# Substitutions in a nanobody against PDZ and LIM domain protein 2

The target is PDZ and LIM domain protein 2, with a C-terminal peptide from nonstructural protein 1: MALTVDVAGPAPWGFRITGGRDFHTPIMVTKVAERGKAKDADLRPGDIIVAINGESAEGMLHAEAQSKIRQSPSPLRLQLDRSTIESEV

The starting nanobody, numbered sequentially along its chain, is: QVQLQESGGGLVQPGGSLRLSCAASGSISGVDALGWYRQAPGKQREPVAISLSGGVIYYAEPVKGRFTISRDNAQNKVYLQMNSLKPEDTAVYYCWLYIYDDNRHSWGQGTQVTVSS

In silico complex, binder last:
């Protein structure tokens, strides 16, 4: 499911990522701080970041994505691919 | 530094099943991502299944519906149940974890899975 979230600034944004070209995975949200700006914007663990402030994240190195997020003006705009989460009951 | 040790690899016929295990030397409950990668001969290491925070799981497309990752935080173990195995699944399978604060990867030594008639 494609969607866009705007995380109100300023940094810190309140989330962590894994992935990138050097990880051979998409850039994915790993953790969202319980009381942070990303939580307020409904960013969720497992979201795949497909664009950062309109720039495609495809092929970004991990450190490249970190830098673009860290240096973002307010708001941080993320285009996401949010799939149906496989959960265990 | 957490150390990882895989087990459970072997030779299996197409359509068969295997269960891989990974024992961690320390706590896995606080890591940012952990799971499994694989590397076939002549190919780059590729993701298979990754457990993220909150019980969210990423599966690579070729294994969706056939492989299941699970974890036991109390025993510091991660598992990969592999069903409906195909020759294309032949690879060395590596247990992996990632710690964001240090940008640190930990890798196991790998366990060989061979799917052959």
């Amino acid at each position: 499911m494609a969607l866009t979230v705007d995380v109100a600034g300023p940094a810190p944004w309140g989330f962590r990522i894994t992935g990138g070209r050097d990880f051979h995975t998409p850039i994915m949200v790993t953790k969202v701080a319980e009381r942070g700006k990303a939580k307020d914007a409904d960013l969720r663990p497992g979201d795949i970041i497909v664009a950062i402030n309109g720039e495609s994240a495809e092929g970004m190195l991990h450190a490249e994505a970190q830098s673009k997020i860290r240096q973002s003006p307010s708001p941080l705009r993320l285009q996401l691919d949010r799939s149906t989460i496989e959960s265990e009951v | 530094q957490v150390q990882l040790q895989e087990s459970g690899g072997g030779l299996v016929q197409p359509g068969g099943s295997l269960r891989l295990s990974c024992a961690a030397s320390g706590s896995i409950s606080g890591v940012d991502a952990l799971g499994w990668y694989r590397q076939a001969p002549g190919k780059q290491r590729e993701p298979v299944a990754i457990s993220l925070s909150g019980g969210v799981i990423y599966y690579a497309e070729p294994v969706k519906g056939r492989f299941t990752i699970s974890r036991d935080n109390a025993q510091n173990k991660v598992y990969l149940q592999m069903n409906s195995l195909k020759p294309e699944d032949t690879a060395v399978y590596y247990c992996w974890l990632y710690i964001y604060d240090d940008n640190r990867h930990s890798w196991g030594q790998g366990t060989q899975v061979t799917v052959s008639s």

All structures and binding outcomes here are computed predictions, and none comes from an experiment.

## Around target Thr18 and Phe23

Binder Tyr98, in CDR3, rests against target Thr18, Phe23 and His62 and hydrogen-bonds to the histidine. Would p.Tyr98Asn strengthen the binder's grip?

No, the predicted grip is far weaker. Asn98 only grazes Thr18, the pose shifts, and binder Tyr37 and Trp96 lose their hold on Phe23. A small amide probably cannot span the surface that the ring covers.

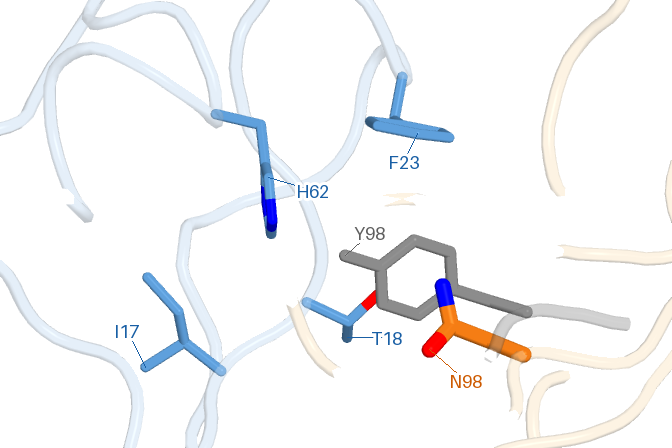
The p.Tyr98Asn site, with the old side chain gray, the new one orange, and target Thr18, Phe23 and His62 blue. The close-ups each come from a single predicted structure, whose polar contacts are dashed; the discussion ignores those that don't recur across predictions.

Binder Ala33, in CDR1, sits against target Thr18. Which binds more tightly, the p.Ala33Thr variant or the working design, still the starting sequence?

The working design does, as modelled. Thr33 still meets Thr18, and binder Ser53 gains a backbone hydrogen bond with target Thr30, but binder Leu52, Tyr98 and Tyr100 lose contact with target Met28, Thr18 and Ile17, respectively. The branched side chain may nudge its neighbours out of place.

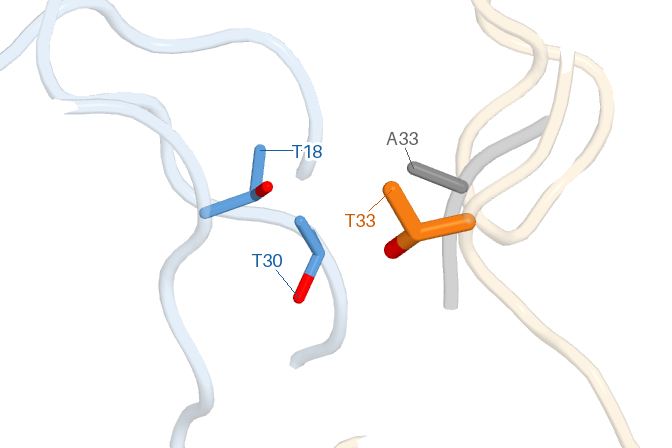
The p.Ala33Thr substitution beside target Thr18 and Thr30.

Binder Asn103, in CDR3, hydrogen-bonds to target His62, while binder Ala33 touches target Thr18. Would p.Ala33Thr+p.Asn103Asp be preferred over the working design?

No, the working design is predicted to bind better. Thr33 stays on Thr18, Asp103 finds no stable partner, and binder Tyr98 no longer packs against Thr18 or His62. Since Thr33 is unfavourable alone, the aspartate's share is unclear.

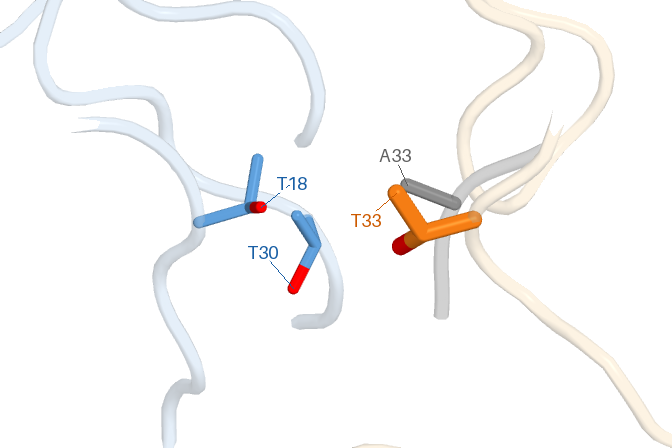
The p.Ala33Thr half of the pair, with target Thr18 and Thr30.

## The target's Met28 surface and Arg16 strand

In CDR2, binder Ile50 skims target Thr25, and binder Tyr58 lies on target Pro26 and Met28. May I ask whether p.Ile50Leu+p.Tyr58His is bad news for binding?

Yes, very bad news in the prediction. Both new residues touch Met28, but His58 misses Pro26, and binder Pro47 leaves target His24 and Thr25. A smaller, more polar ring may cover this largely nonpolar patch poorly, though the trial does not separate the substitutions.

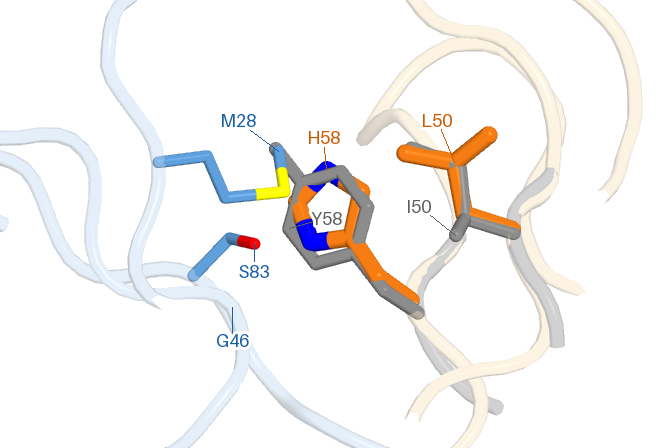
The p.Ile50Leu+p.Tyr58His pair near target Met28, Gly46 and Ser83, with the old binder overlaid on the new pose.

Binder Tyr100, in CDR3, leans on target Arg16 and Ile17. Does p.Tyr100His weaken binding?

Yes, it is predicted to. His100 stays against Arg16 and hydrogen-bonds to target Gln66, but no longer reaches Ile17. The new bond apparently does not make up for a shorter side chain.

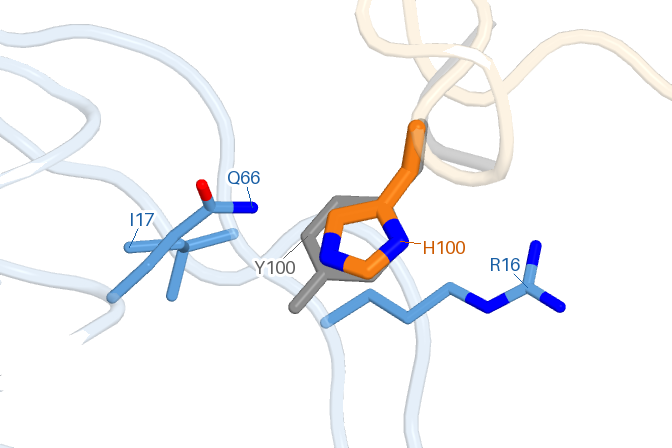
The p.Tyr100His substitution among target Arg16, Ile17 and Gln66.

Binder Tyr58 covers target Pro26 and Met28. Would p.Tyr58Trp tighten the binder's hold?

Yes, predicted binding is stronger, and Trp58 enters the working design. It keeps both contacts and extends to target Thr25. The broader indole ring probably buries more of this patch, where proline and methionine offer good nonpolar partners for an aromatic face.

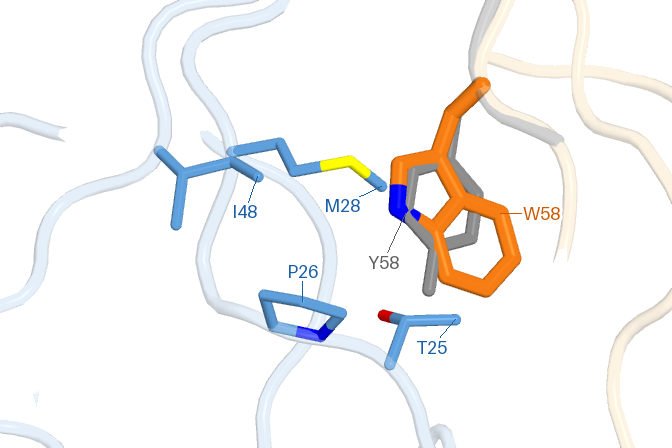
The p.Tyr58Trp substitution with target Thr25, Pro26, Met28 and Ile48.

In CDR2, binder Ile50 lightly brushes target Thr25 and Met28, and binder Leu52 rests on Met28. Between p.Ile50Met+p.Leu52Val and the working design, which binds more tightly?

The working design has the better computed affinity. Met50 meets target Thr18 and Met28, Val52 meets target Met28 and Thr30, and binder Val56 and Tyr100 gain contacts too. These gains do not explain the decline.

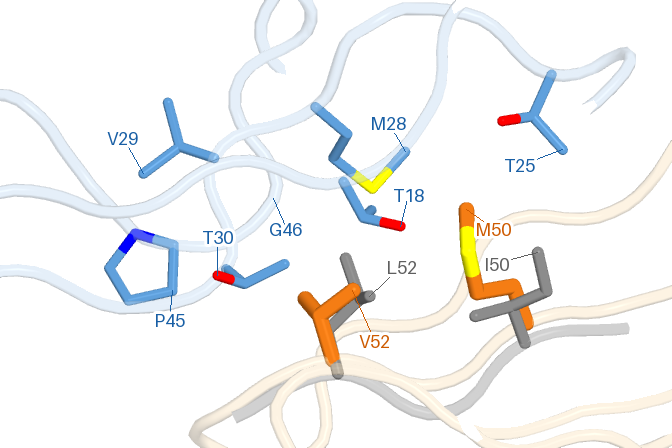
The p.Ile50Met+p.Leu52Val pair facing target Thr18, Thr25, Met28 and Thr30.

With binder Leu52 lying against target Met28, would p.Leu52Phe be preferred for engaging the target?

No, the working design is expected to bind far better. Phe52 spreads over target Met28, Thr30, Pro45 and Gly46. Packing changes elsewhere, and hydrogen bonds disappear between binder Gly30 and target Lys31 and between binder Tyr37 and the target's Phe23 backbone. The bulky ring may lever the binder out of its seat.

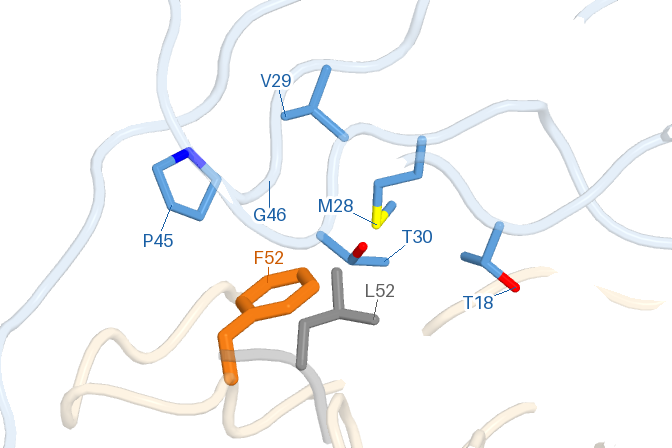
The p.Leu52Phe substitution with target Met28, Thr30, Pro45 and Gly46.

Binder Asp32, in CDR1, forms a salt bridge with target Arg16 and touches target Thr30 and Lys31. Could you tell me whether p.Asp32Ile is bad news?

Yes, predicted binding is far worse. The variant cannot be placed reliably on the target, so its contacts are unknown. Isoleucine removes a negative charge beside basic target residues, which probably costs the binder an anchor.

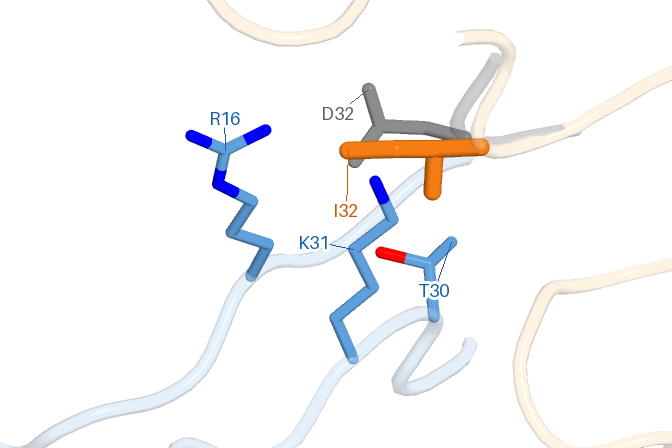
The p.Asp32Ile variant overlaid on the earlier pose, beside target Arg16, Thr30 and Lys31.

## The binder's CDR3 and the edge of CDR2

Binder His105, in CDR3, lies against target Phe23. Does p.His105Gln weaken binding?

No, it strengthens predicted binding, and Gln105 joins Trp58 in the working design. The glutamine also lies against Phe23, so the contacts offer no clear explanation. Its flexible side chain may simply fit beside the ring more comfortably.

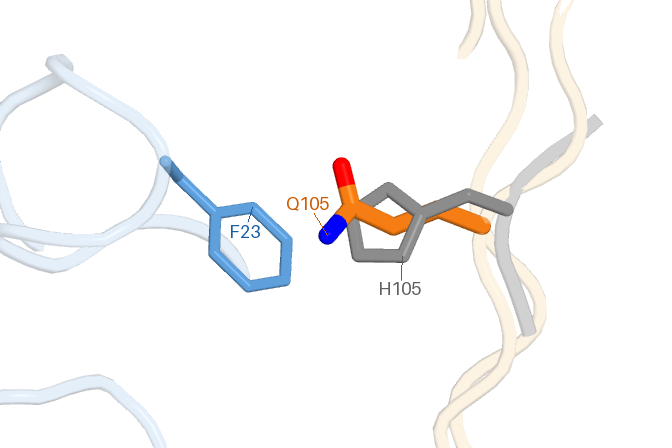
The p.His105Gln substitution next to target Phe23.

Binder Gly55, in CDR2, has no lasting contact with the target. Would p.Gly55Thr strengthen the grip?

No, modelled binding stays roughly where it is, and the glycine is kept. Thr55 finds no steady partner either, which probably explains why adding a side chain matters so little.

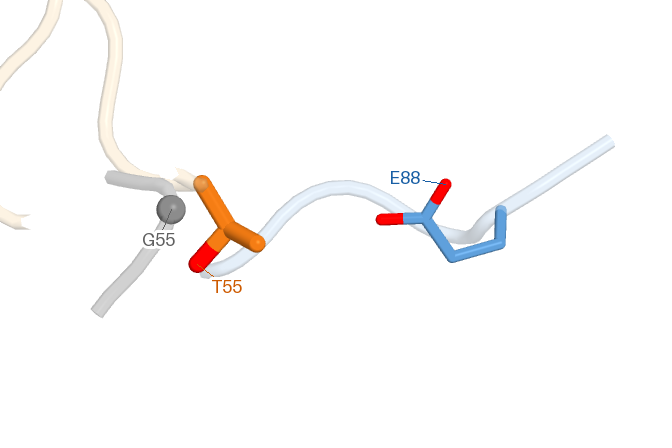
The p.Gly55Thr substitution shown with target Glu88.

Binder Val31, in CDR1, grazes target Lys31. Binder Tyr100 touches target Arg16 and Ile17 and, in this design, hydrogen-bonds to target Arg70. Which holds more tightly, p.Val31Thr+p.Tyr100Asp or the working design?

The prediction favours the working design. Thr31 still grazes Lys31, while Asp100 touches Arg16 and bonds to target Gln66, giving up Ile17 and Arg70. Binder Leu52 and Asn103 also lose contacts. Shortening residue 100 is a plausible cause, as with histidine, but Thr31 may contribute.

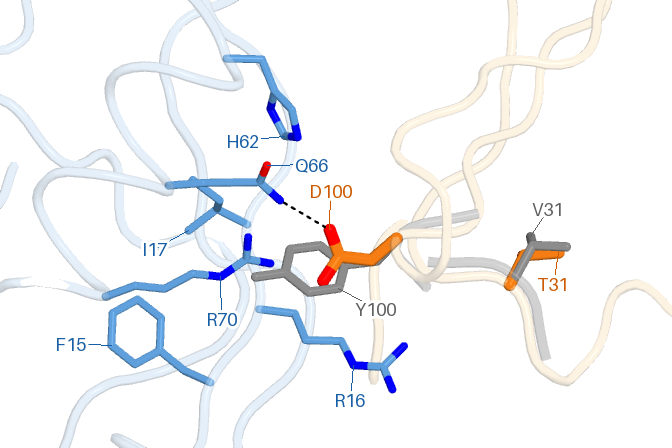
The p.Val31Thr+p.Tyr100Asp pair with target Arg16, Ile17, Gln66 and Arg70.

Binder Tyr98 still spans target Thr18, Phe23 and His62. With Trp58 and Gln105 now in the binder, would p.Tyr98Asn be preferred?

No, the working design binds far better in the model. Asn98 hydrogen-bonds to Thr18 and touches Phe23 but misses His62, and binder Gly30 and Asp32 let go of target Lys31. Gains elsewhere apparently cannot replace the tyrosine's reach.

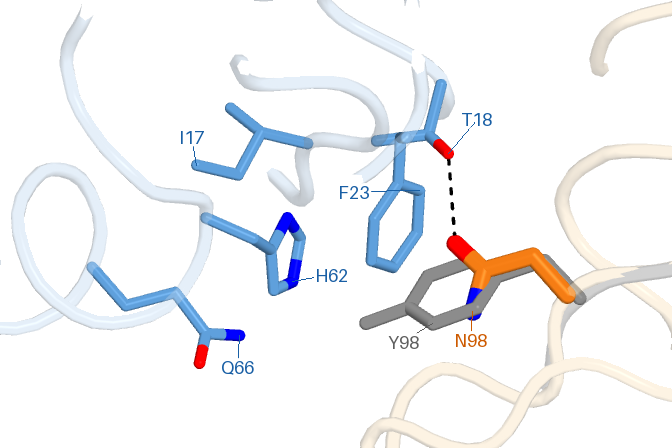
The p.Tyr98Asn substitution among target Thr18, Phe23, His62 and Gln66.

The same binder tyrosine covers target Thr18 and Phe23 while bonding to target His62. If you don't mind my asking, is p.Tyr98Glu bad news?

Yes, computed binding is weaker. Glu98 bonds to Thr18 and touches Phe23 but leaves His62, and binder Tyr100 loses target Ile17 and Arg70. The setback is milder than with asparagine, perhaps because the longer glutamate fills more of the ring's space.

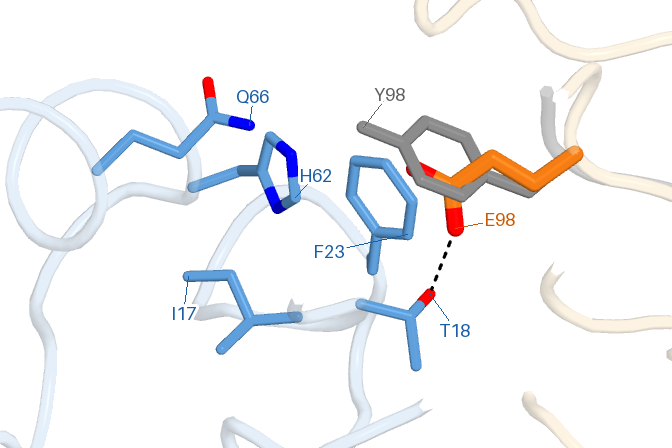
The p.Tyr98Glu substitution among target Ile17, Thr18, Phe23 and His62.

## Around target Lys31, Met28 and Arg16

In CDR2, binder Ser53 touches target Lys31, while binder Ile57 has no stable target partner. Does p.Ser53Asp+p.Ile57Thr weaken binding?

No, predicted binding improves, and both substitutions enter the working design. Asp53 forms a salt bridge with Lys31 and meets target Pro45, although binder Gly30 and Leu52 lose their contacts. Thr57 remains unengaged. The charge pair is the likelier cause, but neither substitution is tested alone.

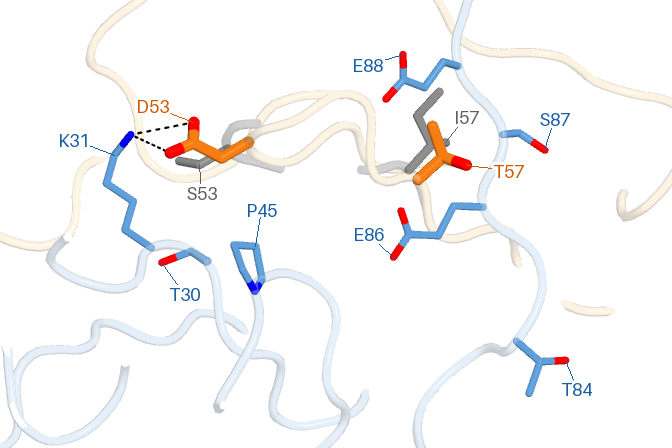
The p.Ser53Asp+p.Ile57Thr pair with target Thr30, Lys31, Pro45 and Glu88.

Binder Ile50 only just reaches target Thr25 and Met28. Would p.Ile50Leu give a firmer grip?

No, predicted binding is about the same, so Ile50 stays. Leu50 settles against Met28, and the two similar hydrophobic residues seem interchangeable. This points toward His58 as the trouble in p.Ile50Leu+p.Tyr58His, although the surrounding design now differs.

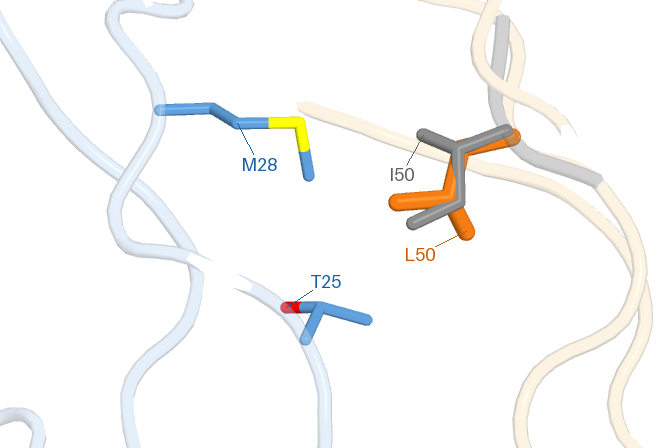
The p.Ile50Leu substitution beside target Thr25 and Met28.

Binder Asp32 pairs with target Arg16, touches target Lys31 and now hydrogen-bonds to target Thr30. Which binds more tightly, p.Asp32Lys or the working design?

The working design does, by a wide predicted margin. No reliable pose emerges for the variant. Lysine could be repelled by Arg16 and Lys31, but neutral isoleucine also fares very badly, so losing the carboxylate is the likely common cause.

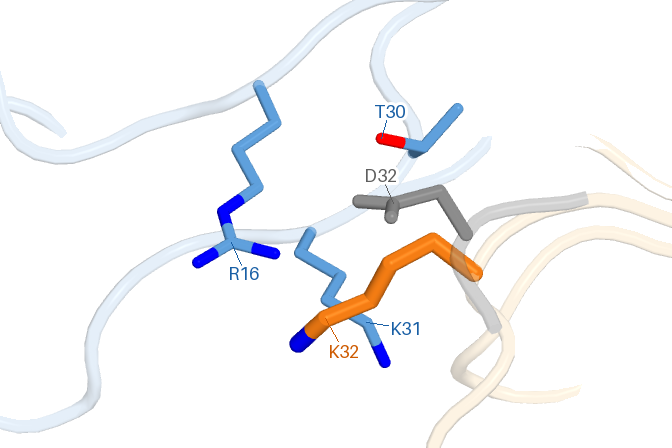
The p.Asp32Lys variant overlaid on the earlier pose, beside target Arg16, Thr30 and Lys31.

Binder Asp53 makes a salt bridge with target Lys31 and rests on target Pro45. Would p.Asp53Leu be the better choice for engaging the target?

No, the working design is predicted to bind better. Leu53 touches Lys31 but cannot pair with its charge, and the Pro45 contact goes. Binder Asp32 and Tyr100 also lose some packing. This supports the inference that an acid suits position 53.

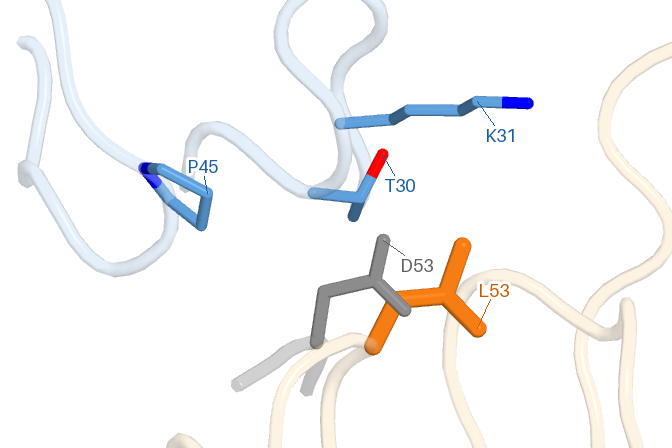
The p.Asp53Leu substitution near target Thr30, Lys31 and Pro45.

Binder Tyr100 lies along target Arg16 and Ile17. Might I ask whether p.Tyr100Arg is bad news?

No, the predicted effect is neither good nor bad, and Tyr100 stays. Arg100 loses Ile17 but lies against Arg16 despite their like charges, while binder Asn103 moves its hydrogen bond from target His62 to Gln66. Side-chain length may matter more here than charge or aromaticity.

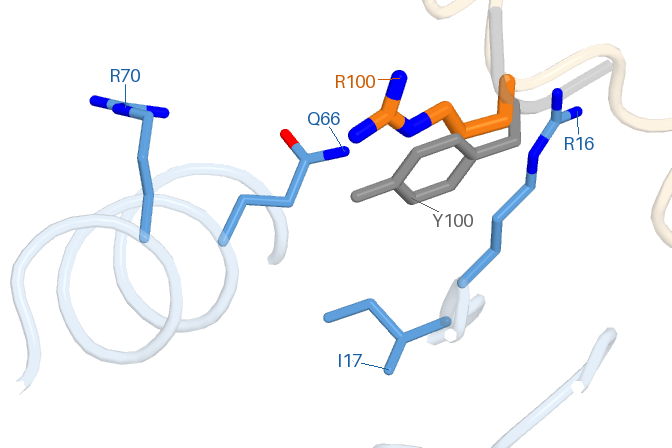
The p.Tyr100Arg substitution with target Arg16, Ile17, Gln66 and Arg70.

## The whole interface

The best design carries p.Ser53Asp+p.Ile57Thr+p.Tyr58Trp+p.His105Gln. It is predicted to bind far better than the starting nanobody, with a confidently modelled interface.

Its sequence is: QVQLQESGGGLVQPGGSLRLSCAASGSISGVDALGWYRQAPGKQREPVAISLDGGVTWYAEPVKGRFTISRDNAQNKVYLQMNSLKPEDTAVYYCWLYIYDDNRQSWGQGTQVTVSS

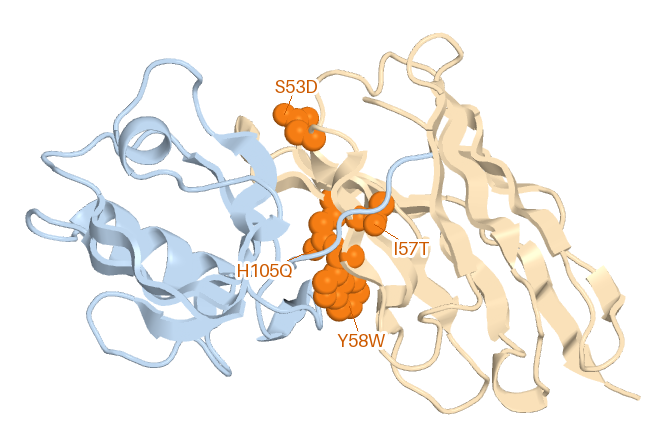
The final complex, with the target pale blue, the binder pale orange and the substituted side chains as orange spheres.

What does this target want from a binder? The predictions favour acids facing its basic residues: binder Asp32 against target Arg16 above all, and probably binder Asp53 against target Lys31. They also favour large aromatic rings, with binder Tyr98 spanning target Thr18, Phe23 and His62, and binder Trp58 covering target Thr25, Pro26 and Met28. Elsewhere on the binder, they prefer a small alanine at 33, a long side chain such as tyrosine or arginine at 100, and glutamine over histidine at 105.

Binder positions 50 and 55 accept leucine and threonine, respectively, without predicted gain. The predictions argue against removing the acid at 32, replacing the ring at 98 with a smaller polar group, or adding bulk at 33 or 52, where new contacts come with the loss of existing ones.